Designing a minibinder against anhydro-N-acetylmuramic acid kinase

The target is anhydro-N-acetylmuramic acid kinase from Gimesia aquarii, or possibly one domain of it: MSDVTAACRILCDPEVMRFSSGVKTPDDVKRWIENRIDEYSQLGFGIWAVMLKKTNRIIGYCGLSEFPDIEGQKETEIGFRFEPCFWSQGYATEAAIAVRDYAINTLSLARIIALVDPGNTASIRVVEKIGMTYEKDVMLPDYDHPDRLYALHPQRGEQ

The starting binder has 90 residues: MDEVKKVFEELAKKFPNGKLQSLDFGDYIAYILDTDKYVFFAKYYPGSNKVAAAIADGKTRRFIERFLPKPLEENLKRFKEKLKELGLPL

The predicted pose of the binder on its target:
């Protein structure tokens, strides 16, 4: 279970998970990994580990998740989380560009979104750098304030 | 020797069904005590003798309190004061 331990470095860290719906324990991380494997086998895409090539160290996670219903719409969300010592060095943006390009060019998705806490200015900068634009506020279940929904449409630039 | 480990072991005695785990990441050691009512976290940095900590709701996982990294003695004192406030004196 080295995968669980590696994921815990990111997902069990209260600082990393500050803006999430909750923080994870090691048991929560184990279930999260199992769910990601199931989603990948079912959808053909999912959340990927981001590794430094020189050290093979996992420094974060980045990928695509499916939401079956956000205000009546099925959405595909891009998400990323990185170990704090790798913040503000362009790693999240580099990974997010690769996932964005995969979503558009390989999966031919007409739309991807990001759901971001309004206070999470670092994540907002990343999603803006990869060409996403603010679309609306969304109240997710069990939240006490809305998230911002950012979107990228390949054909949106014509409107 | 590790005072954070001792604090978490004593705290775990108050929760018979609690699960205490430690993860050594080299530059810090994480301690996580998962109970029905609370989840307790600490990150202990041996190189600087600092500790960060957090307390979250055991059901929702939302944060009740967070403690930024500060000298060990200072933050353990504050953590214990918060525990007393929650009815969990050590």
């Amino acid at each position: 279970m080295s995968d669980v331990t590696a994921a815990c470095r990111i997902l069990c860290d209260p600082e990393v998970m500050r803006f999430s719906s909750g923080v994870k324990t090691p048991d929560d991380v184990k279930r999260w990994i199992e769910n990601r494997i199931d989603e990948y086998s079912q959808l053909g895409f999912g959340i990927w580990a981001v590794m430094l090539k020189k050290t093979n160290r996992i420094i974060g996670y980045c990928g695509l998740s499916e939401f079956p219903d956000i205000e009546g719409q099925k959405e595909t969300e891009i998400g990323f989380r990185f170990e704090p010592c790798f913040w503000s060095q362009g790693y999240a943006t580099e990974a997010a560009i690769a996932v964005r390009d995969y979503a558009i060019n390989t999966l031919s998705l007409a739309r991807i979104i990001a759901l971001v806490d309004p206070g999470n200015t670092a994540s907002i900068r990343v999603v803006e750098k990869i060409g996403m634009t603010y679309e609306k506020d969304v109240m997710l279940p069990d939240y006490d304030h809305p998230d911002r929904l950012y979107a990228l449409h390949p054909q949106r630039g014509e409107q | 020797m590790d005072e954070v480990k001792k604090v978490f072991e004593e705290l775990a005695k108050k929760f018979p069904n609690g699960k205490l785990q430690s993860l050594d990441f080299g530059d810090y050691i994480a301690y996580i005590l998962d109970t029905d009512k609370y989840v307790f976290f600490a990150k202990y940095y041996p190189g600087s003798n600092k500790v960060a900590a957090a307390i979250a709701d055991g059901k929702t996982r939302r944060f009740i309190e967070r403690f930024l990294p500060k000298p060990l003695e200072e933050n353990l004192k504050r953590f214990k004061e918060k525990l007393k406030e929650l009815g969990l004196p050590l």

The site combines helical target residues, including C8, R9, P14, M17 and P26, with a loop running through G22, V23 and T25. The binder covers it with a sheet and neighbouring loops, making nonpolar contacts alongside salt bridges to the target's D13, D27 and D28. All structures and outcomes here are predictions from a model, and real binding may differ. Each design changes binder residues in the parent, the best design so far.

Is D27E/K43G/A56P bad news for predicted binding? Yes, it suffers badly, and the model cannot place the binder with confidence. In the parent, K43 on strand 3 forms a salt bridge with the target's D13, which glycine cannot make. A56 on strand 4 grazes the target's V23, and proline there may disrupt the strand's hydrogen bonding. The binder's D27, in a loop, only brushes the target's R9.

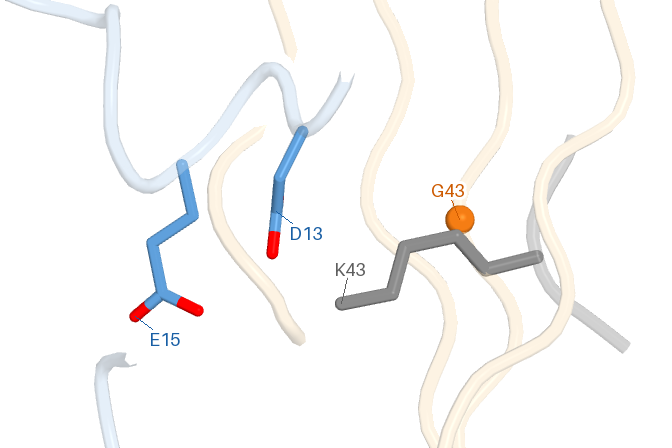
K43G near the target's D13 and E15, with the old side chain gray, the new one orange and target residues blue. Each close-up shows one of several predicted models, with close polar atoms joined by dashes; only those that persist from model to model count as bonds in the text.

What does F25W/R61Q do to the modelled strength of the complex? It weakens it greatly, leaving no reliable pose. Both positions lie in binder loops. F25 rests on the target's T5, C8 and R9, where tryptophan may be too bulky. R61 makes a backbone hydrogen bond with the target's V23 and a salt bridge with its D28. Glutamine could keep the first but lacks the charge for the second.

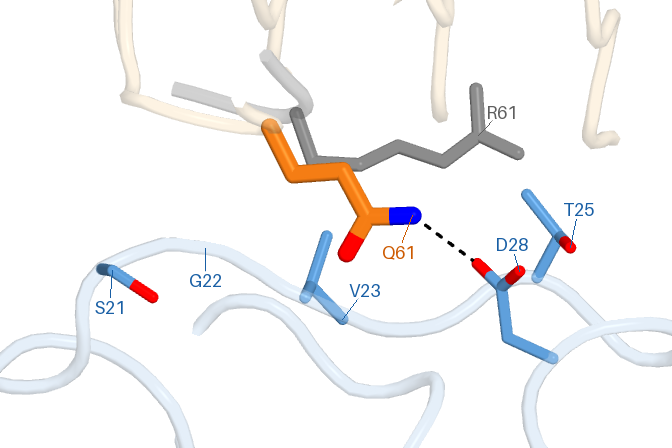
R61Q beside the target's S21, G22, V23, T25 and D28.

Does I32V/D34I/R61Y improve predicted recognition of the target? No, recognition is far worse, and the placement is uncertain. On strand 2, the parent's I32 lies against the target's C12 and P26, and valine has less reach. Replacing D34, which touches the target's T25, removes a negative charge near the target's D27. Any benefit may be outweighed by tyrosine's inability to replace the R61 salt bridge.

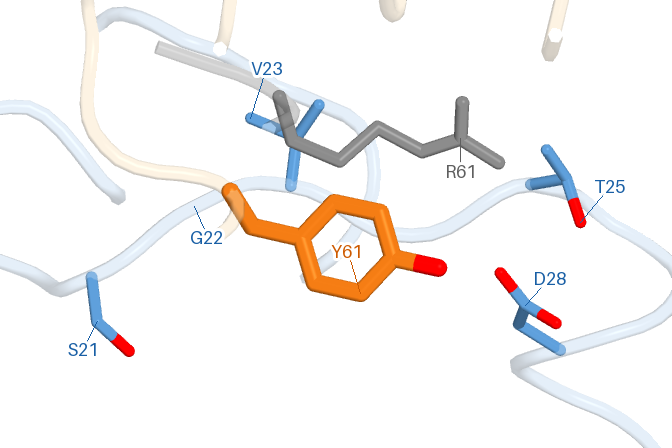
R61Y with the target's S21, G22, V23, T25 and D28.

Is F25N/F41M/R61Q bad news for computed binding? Yes, it falls steeply, and no dependable pose emerges. Small, polar asparagine is a poor substitute for the F25 ring. Methionine replaces a second ring, F41 on strand 3, which covers the target's P14 and V23. Position 61 also loses its charge, so the blame cannot be divided.

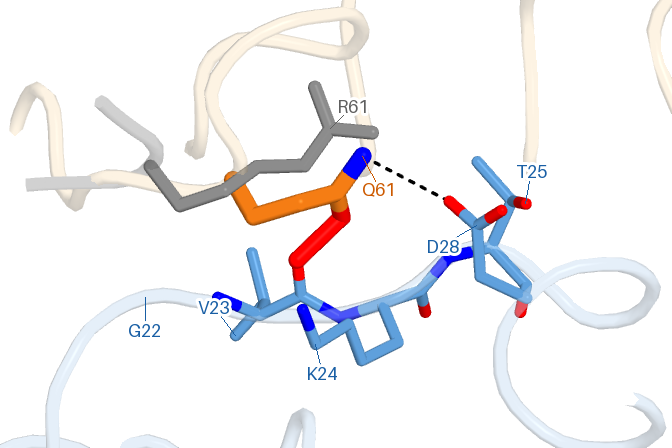
R61Q alongside the target's G22, V23, K24, T25 and D28.

What does I32K/F63Q do to the expected strength of the complex? It weakens it severely, and the model settles on no convincing arrangement. The parent's I32 covers the target's C12 and P26, while F63, in a loop, covers its P14, M17 and V23. These surfaces are nonpolar, so burying a charge or an amide against them is probably costly.

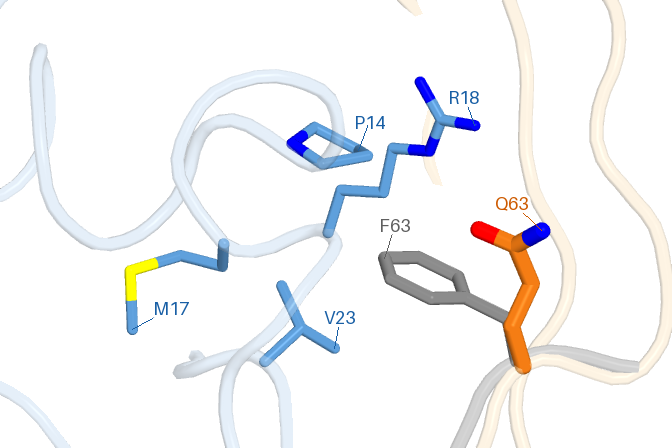
F63Q, laid onto the parent's pose, with the target's P14, M17, R18 and V23.

Does R61E/R66K improve modelled recognition? No, it worsens sharply, with no trustworthy pose. Glutamate at 61 would face the target's D28 with a like charge in place of a salt bridge. On strand 5, R66 lies against the target's R18, and lysine preserves that pairing of positive charges. The reversal at 61 seems the likelier cause.

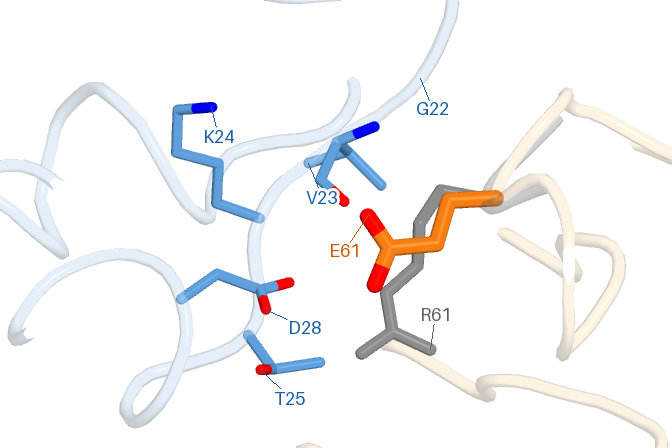
R61E near the target's G22, V23, K24, T25 and D28.

Is K19M/V39D/R62A bad news for predicted binding? Yes, the loss is large and the pose is left in doubt. K19 on strand 1 can no longer pair with the target's D27. V39 on strand 3, which touches the target's T25, becomes a charged residue poorly suited to strands. Alanine also lacks the side chain with which R62, in a loop, could reach its hydrogen-bond partner, the backbone of the target's D142.

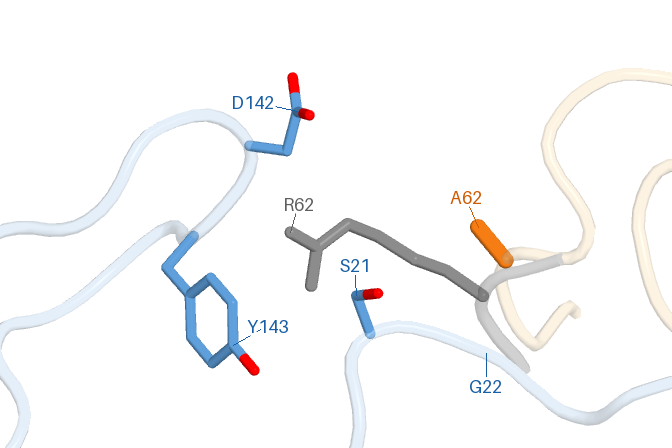
R62A with the target's S21, G22, D142 and Y143.

What does Y28F/K43I do to the computed strength of the complex? It weakens it greatly, and the binder has no assured placement. The parent's Y28, in a loop, only skims the target's R9 and D13, so losing its hydroxyl looks mild. Isoleucine at 43 removes the salt bridge to the target's D13, as glycine does, which suggests that this charge matters.

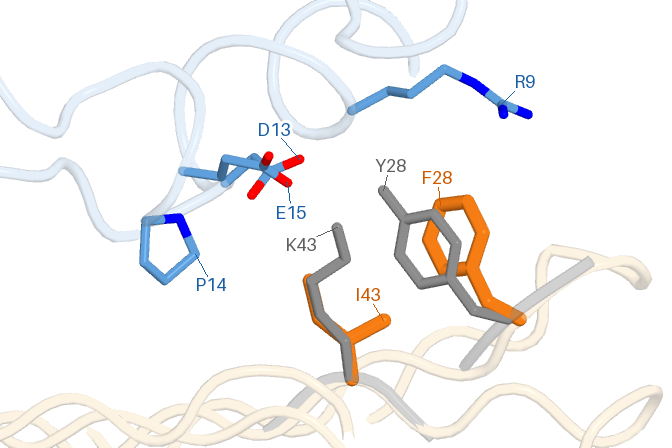
K43I and Y28F, laid onto the parent's pose, with the target's R9, D13, P14 and E15.

Does K19E/F25M/F41I improve predicted recognition? No, recognition worsens. E19 turns the salt bridge with the target's D27 into a meeting of like charges. M25 keeps the target's C8 and R9 but loses T5 and the backbone hydrogen bond to R9. I41 still touches the target's P14 and V23, so the other two changes are the more likely culprits.

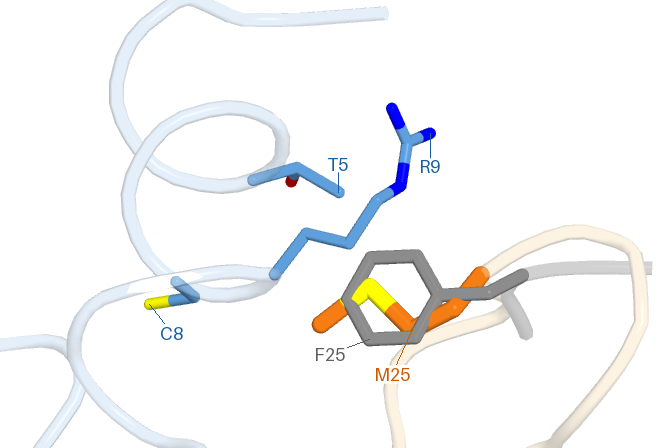
F25M against the target's T5, C8 and R9.

Is A30I/L68P bad news for modelled binding? No, good news: binding rises, and this design becomes the parent. A30 on strand 2 has no lasting contact, whereas the longer isoleucine reaches the target's D13. Loop position 68 stays clear of the target before and after. Elsewhere, the binder's Y28 gains a hydrogen bond to the target's E83, and F41 adds the target's C12 and M17, while F25 and I32 lose some contacts. The binder may sit a little differently, but neither change alone can be credited.

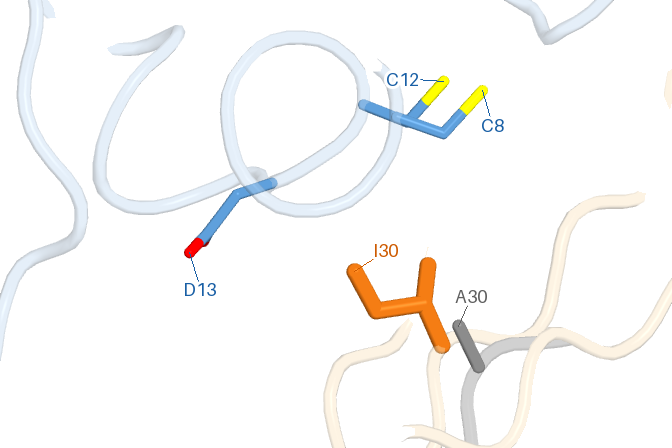
A30I beside the target's C8, C12 and D13.

What does F41V/A52L do to the predicted strength of the complex? It strengthens it, and both changes are carried forward. F41 in the parent spreads from the target's C12 and P14 across to T25, while valine touches only P14. On strand 4, A52 merely grazes the target's P14 and E15, but leucine sits against P14. The binder's I32 gains the target's C12 and T25, and V39 gains its V23, although I30 loses its D13 and K43 its P14 and E15. Moving bulk from 41 to 52 may let the sheet fit better around the target's proline.

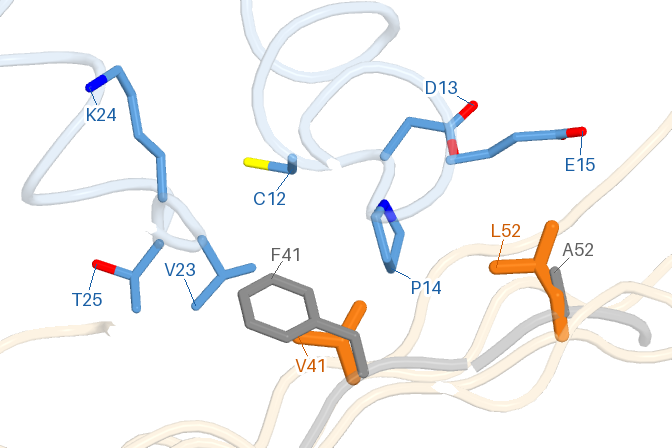
F41V and A52L with the target's C12, D13, P14, E15, V23, K24 and T25.

Does F25Q/R62D improve computed recognition? No, it is far worse. The parent's F25 touches the target's T5 and R9, and glutamine keeps only R9. R62 forms a salt bridge with the target's D142 in this parent, whereas the short, negative aspartate just brushes the target's S21 and G22. The binder's Y28 also loses its hydrogen bond.

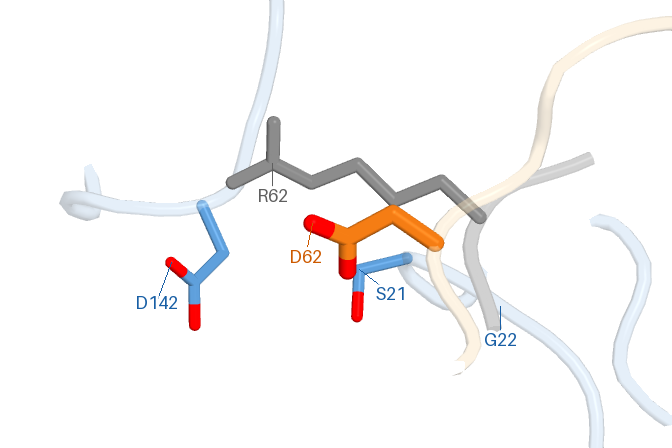
R62D near the target's S21, G22 and D142.

Is F25L/P69I bad news for expected binding? Yes, it suffers heavily. L25 touches the target's R9 and makes a backbone hydrogen bond to it, but lets go of T5. P69 hardly meets the target's E15, and isoleucine makes no lasting contact. These modest differences do not fully explain so large a drop, and losing the proline may also alter the binder's loop.

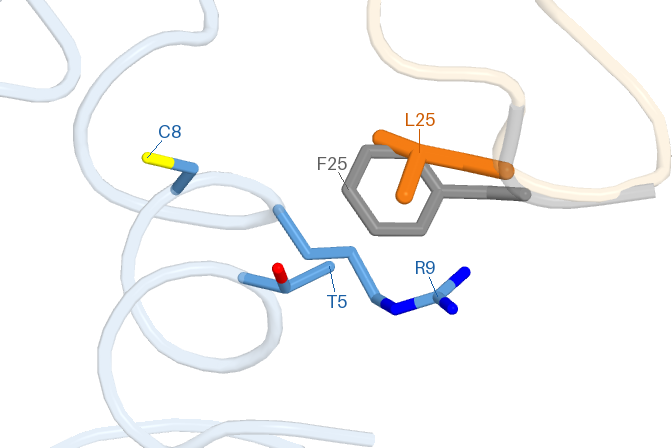
F25L with the target's T5, C8 and R9.

What does K19L/F25M do to the modelled strength of the complex? It weakens it greatly. L19 gives up the salt bridge with the target's D27 and finds no other partner. M25 holds the target's R9 but misses T5, as glutamine and leucine do, which suggests that the flat ring spans this helix better than flexible or branched side chains.

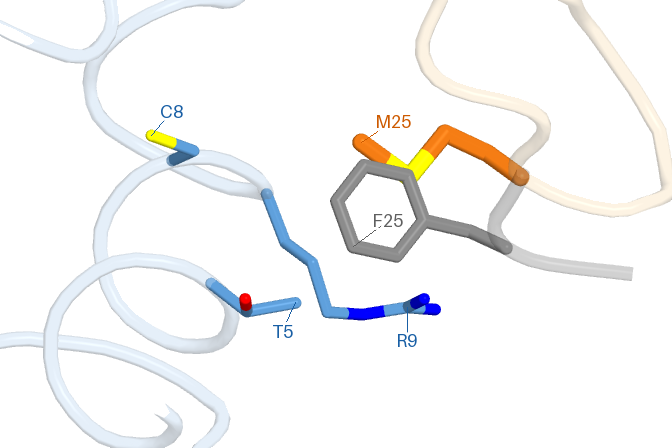
F25M beside the target's T5, C8 and R9.

Does E3K/K5E/R66Y improve predicted recognition? Yes, recognition improves, and this design becomes the parent. Binder positions 3 and 5, in helix 1, make no steady contact before or after. Tyrosine at 66 removes the positive charge next to the target's R18, keeps that contact and extends to its P14 and E15. The binder's R62 also gains the target's Y143. R66Y is the plausible source of the gain, though it is not tested alone.

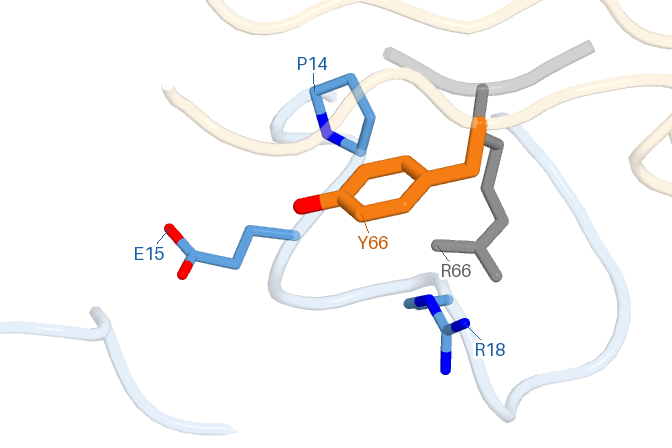
R66Y against the target's P14, E15 and R18.

Is Q21D/D27E/N49G bad news for computed binding? No, it is neutral news, and the parent stays. At binder position 21 on strand 1, aspartate touches the target's P26 just as glutamine does. Binder positions 27 and 49 remain out of contact. The binder's A54 loses the target's P14 at no evident cost.

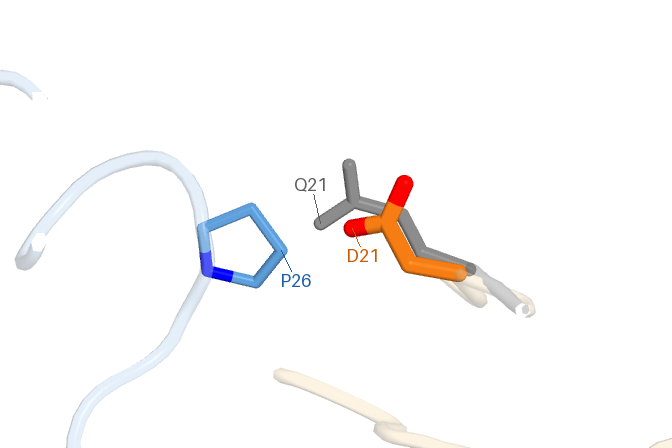
Q21D next to the target's P26.

What does L23Y/R61M do to the predicted strength of the complex? It weakens it severely. On strand 1, L23 touches the target's C8, and tyrosine adds its T5 and P26, but the binder's F25 loses C8, perhaps through crowding. M61 keeps the backbone hydrogen bond with the target's V23 and rests against it, yet loses G22 and the salt bridge with D28. Added nonpolar contact apparently does not make up for these losses.

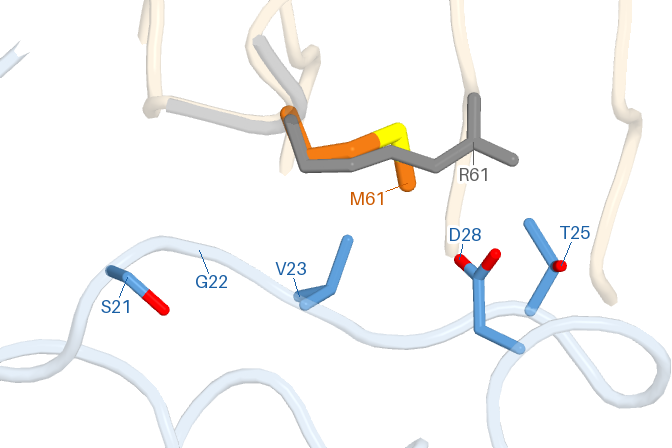
R61M with the target's S21, G22, V23, T25 and D28.

The best design carries E3K/K5E/A30I/F41V/A52L/R66Y/L68P. It is predicted to bind far better than the start, with a confidently modelled interface: MDKVEKVFEELAKKFPNGKLQSLDFGDYIIYILDTDKYVFVAKYYPGSNKVLAAIADGKTRRFIEYFPPKPLEENLKRFKEKLKELGLPL

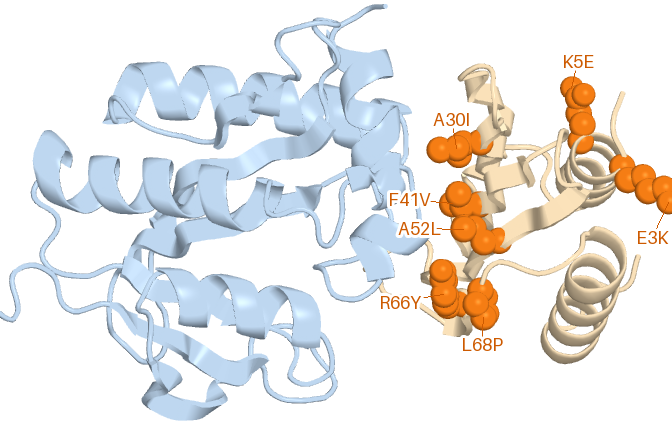
The whole final complex, with the target pale blue, the binder pale orange and side chains that differ from the start as orange spheres.

The predictions favor a nonpolar cluster around the target's P14, built from the binder's V41, L52 and A54 and the aromatic F63 and Y66. Nearby, the binder's I32 covers the target's C12, T25 and P26, and phenylalanine at 25 spans the target's T5, C8 and R9. Around these contacts they favor positive side chains facing acids: the binder's K19 with the target's D27, K43 with D13, and R61 with D28. Arginine also suits binder position 62, near the target's D142 and Y143.

The predictions argue against removing or reversing those charges, replacing F25, putting polar groups at binder positions 32 and 63, or facing the target's R18 with another positive charge. Binder positions 21, 27 and 49 appear more tolerant. Because every design combines changes, each single-position preference remains an inference.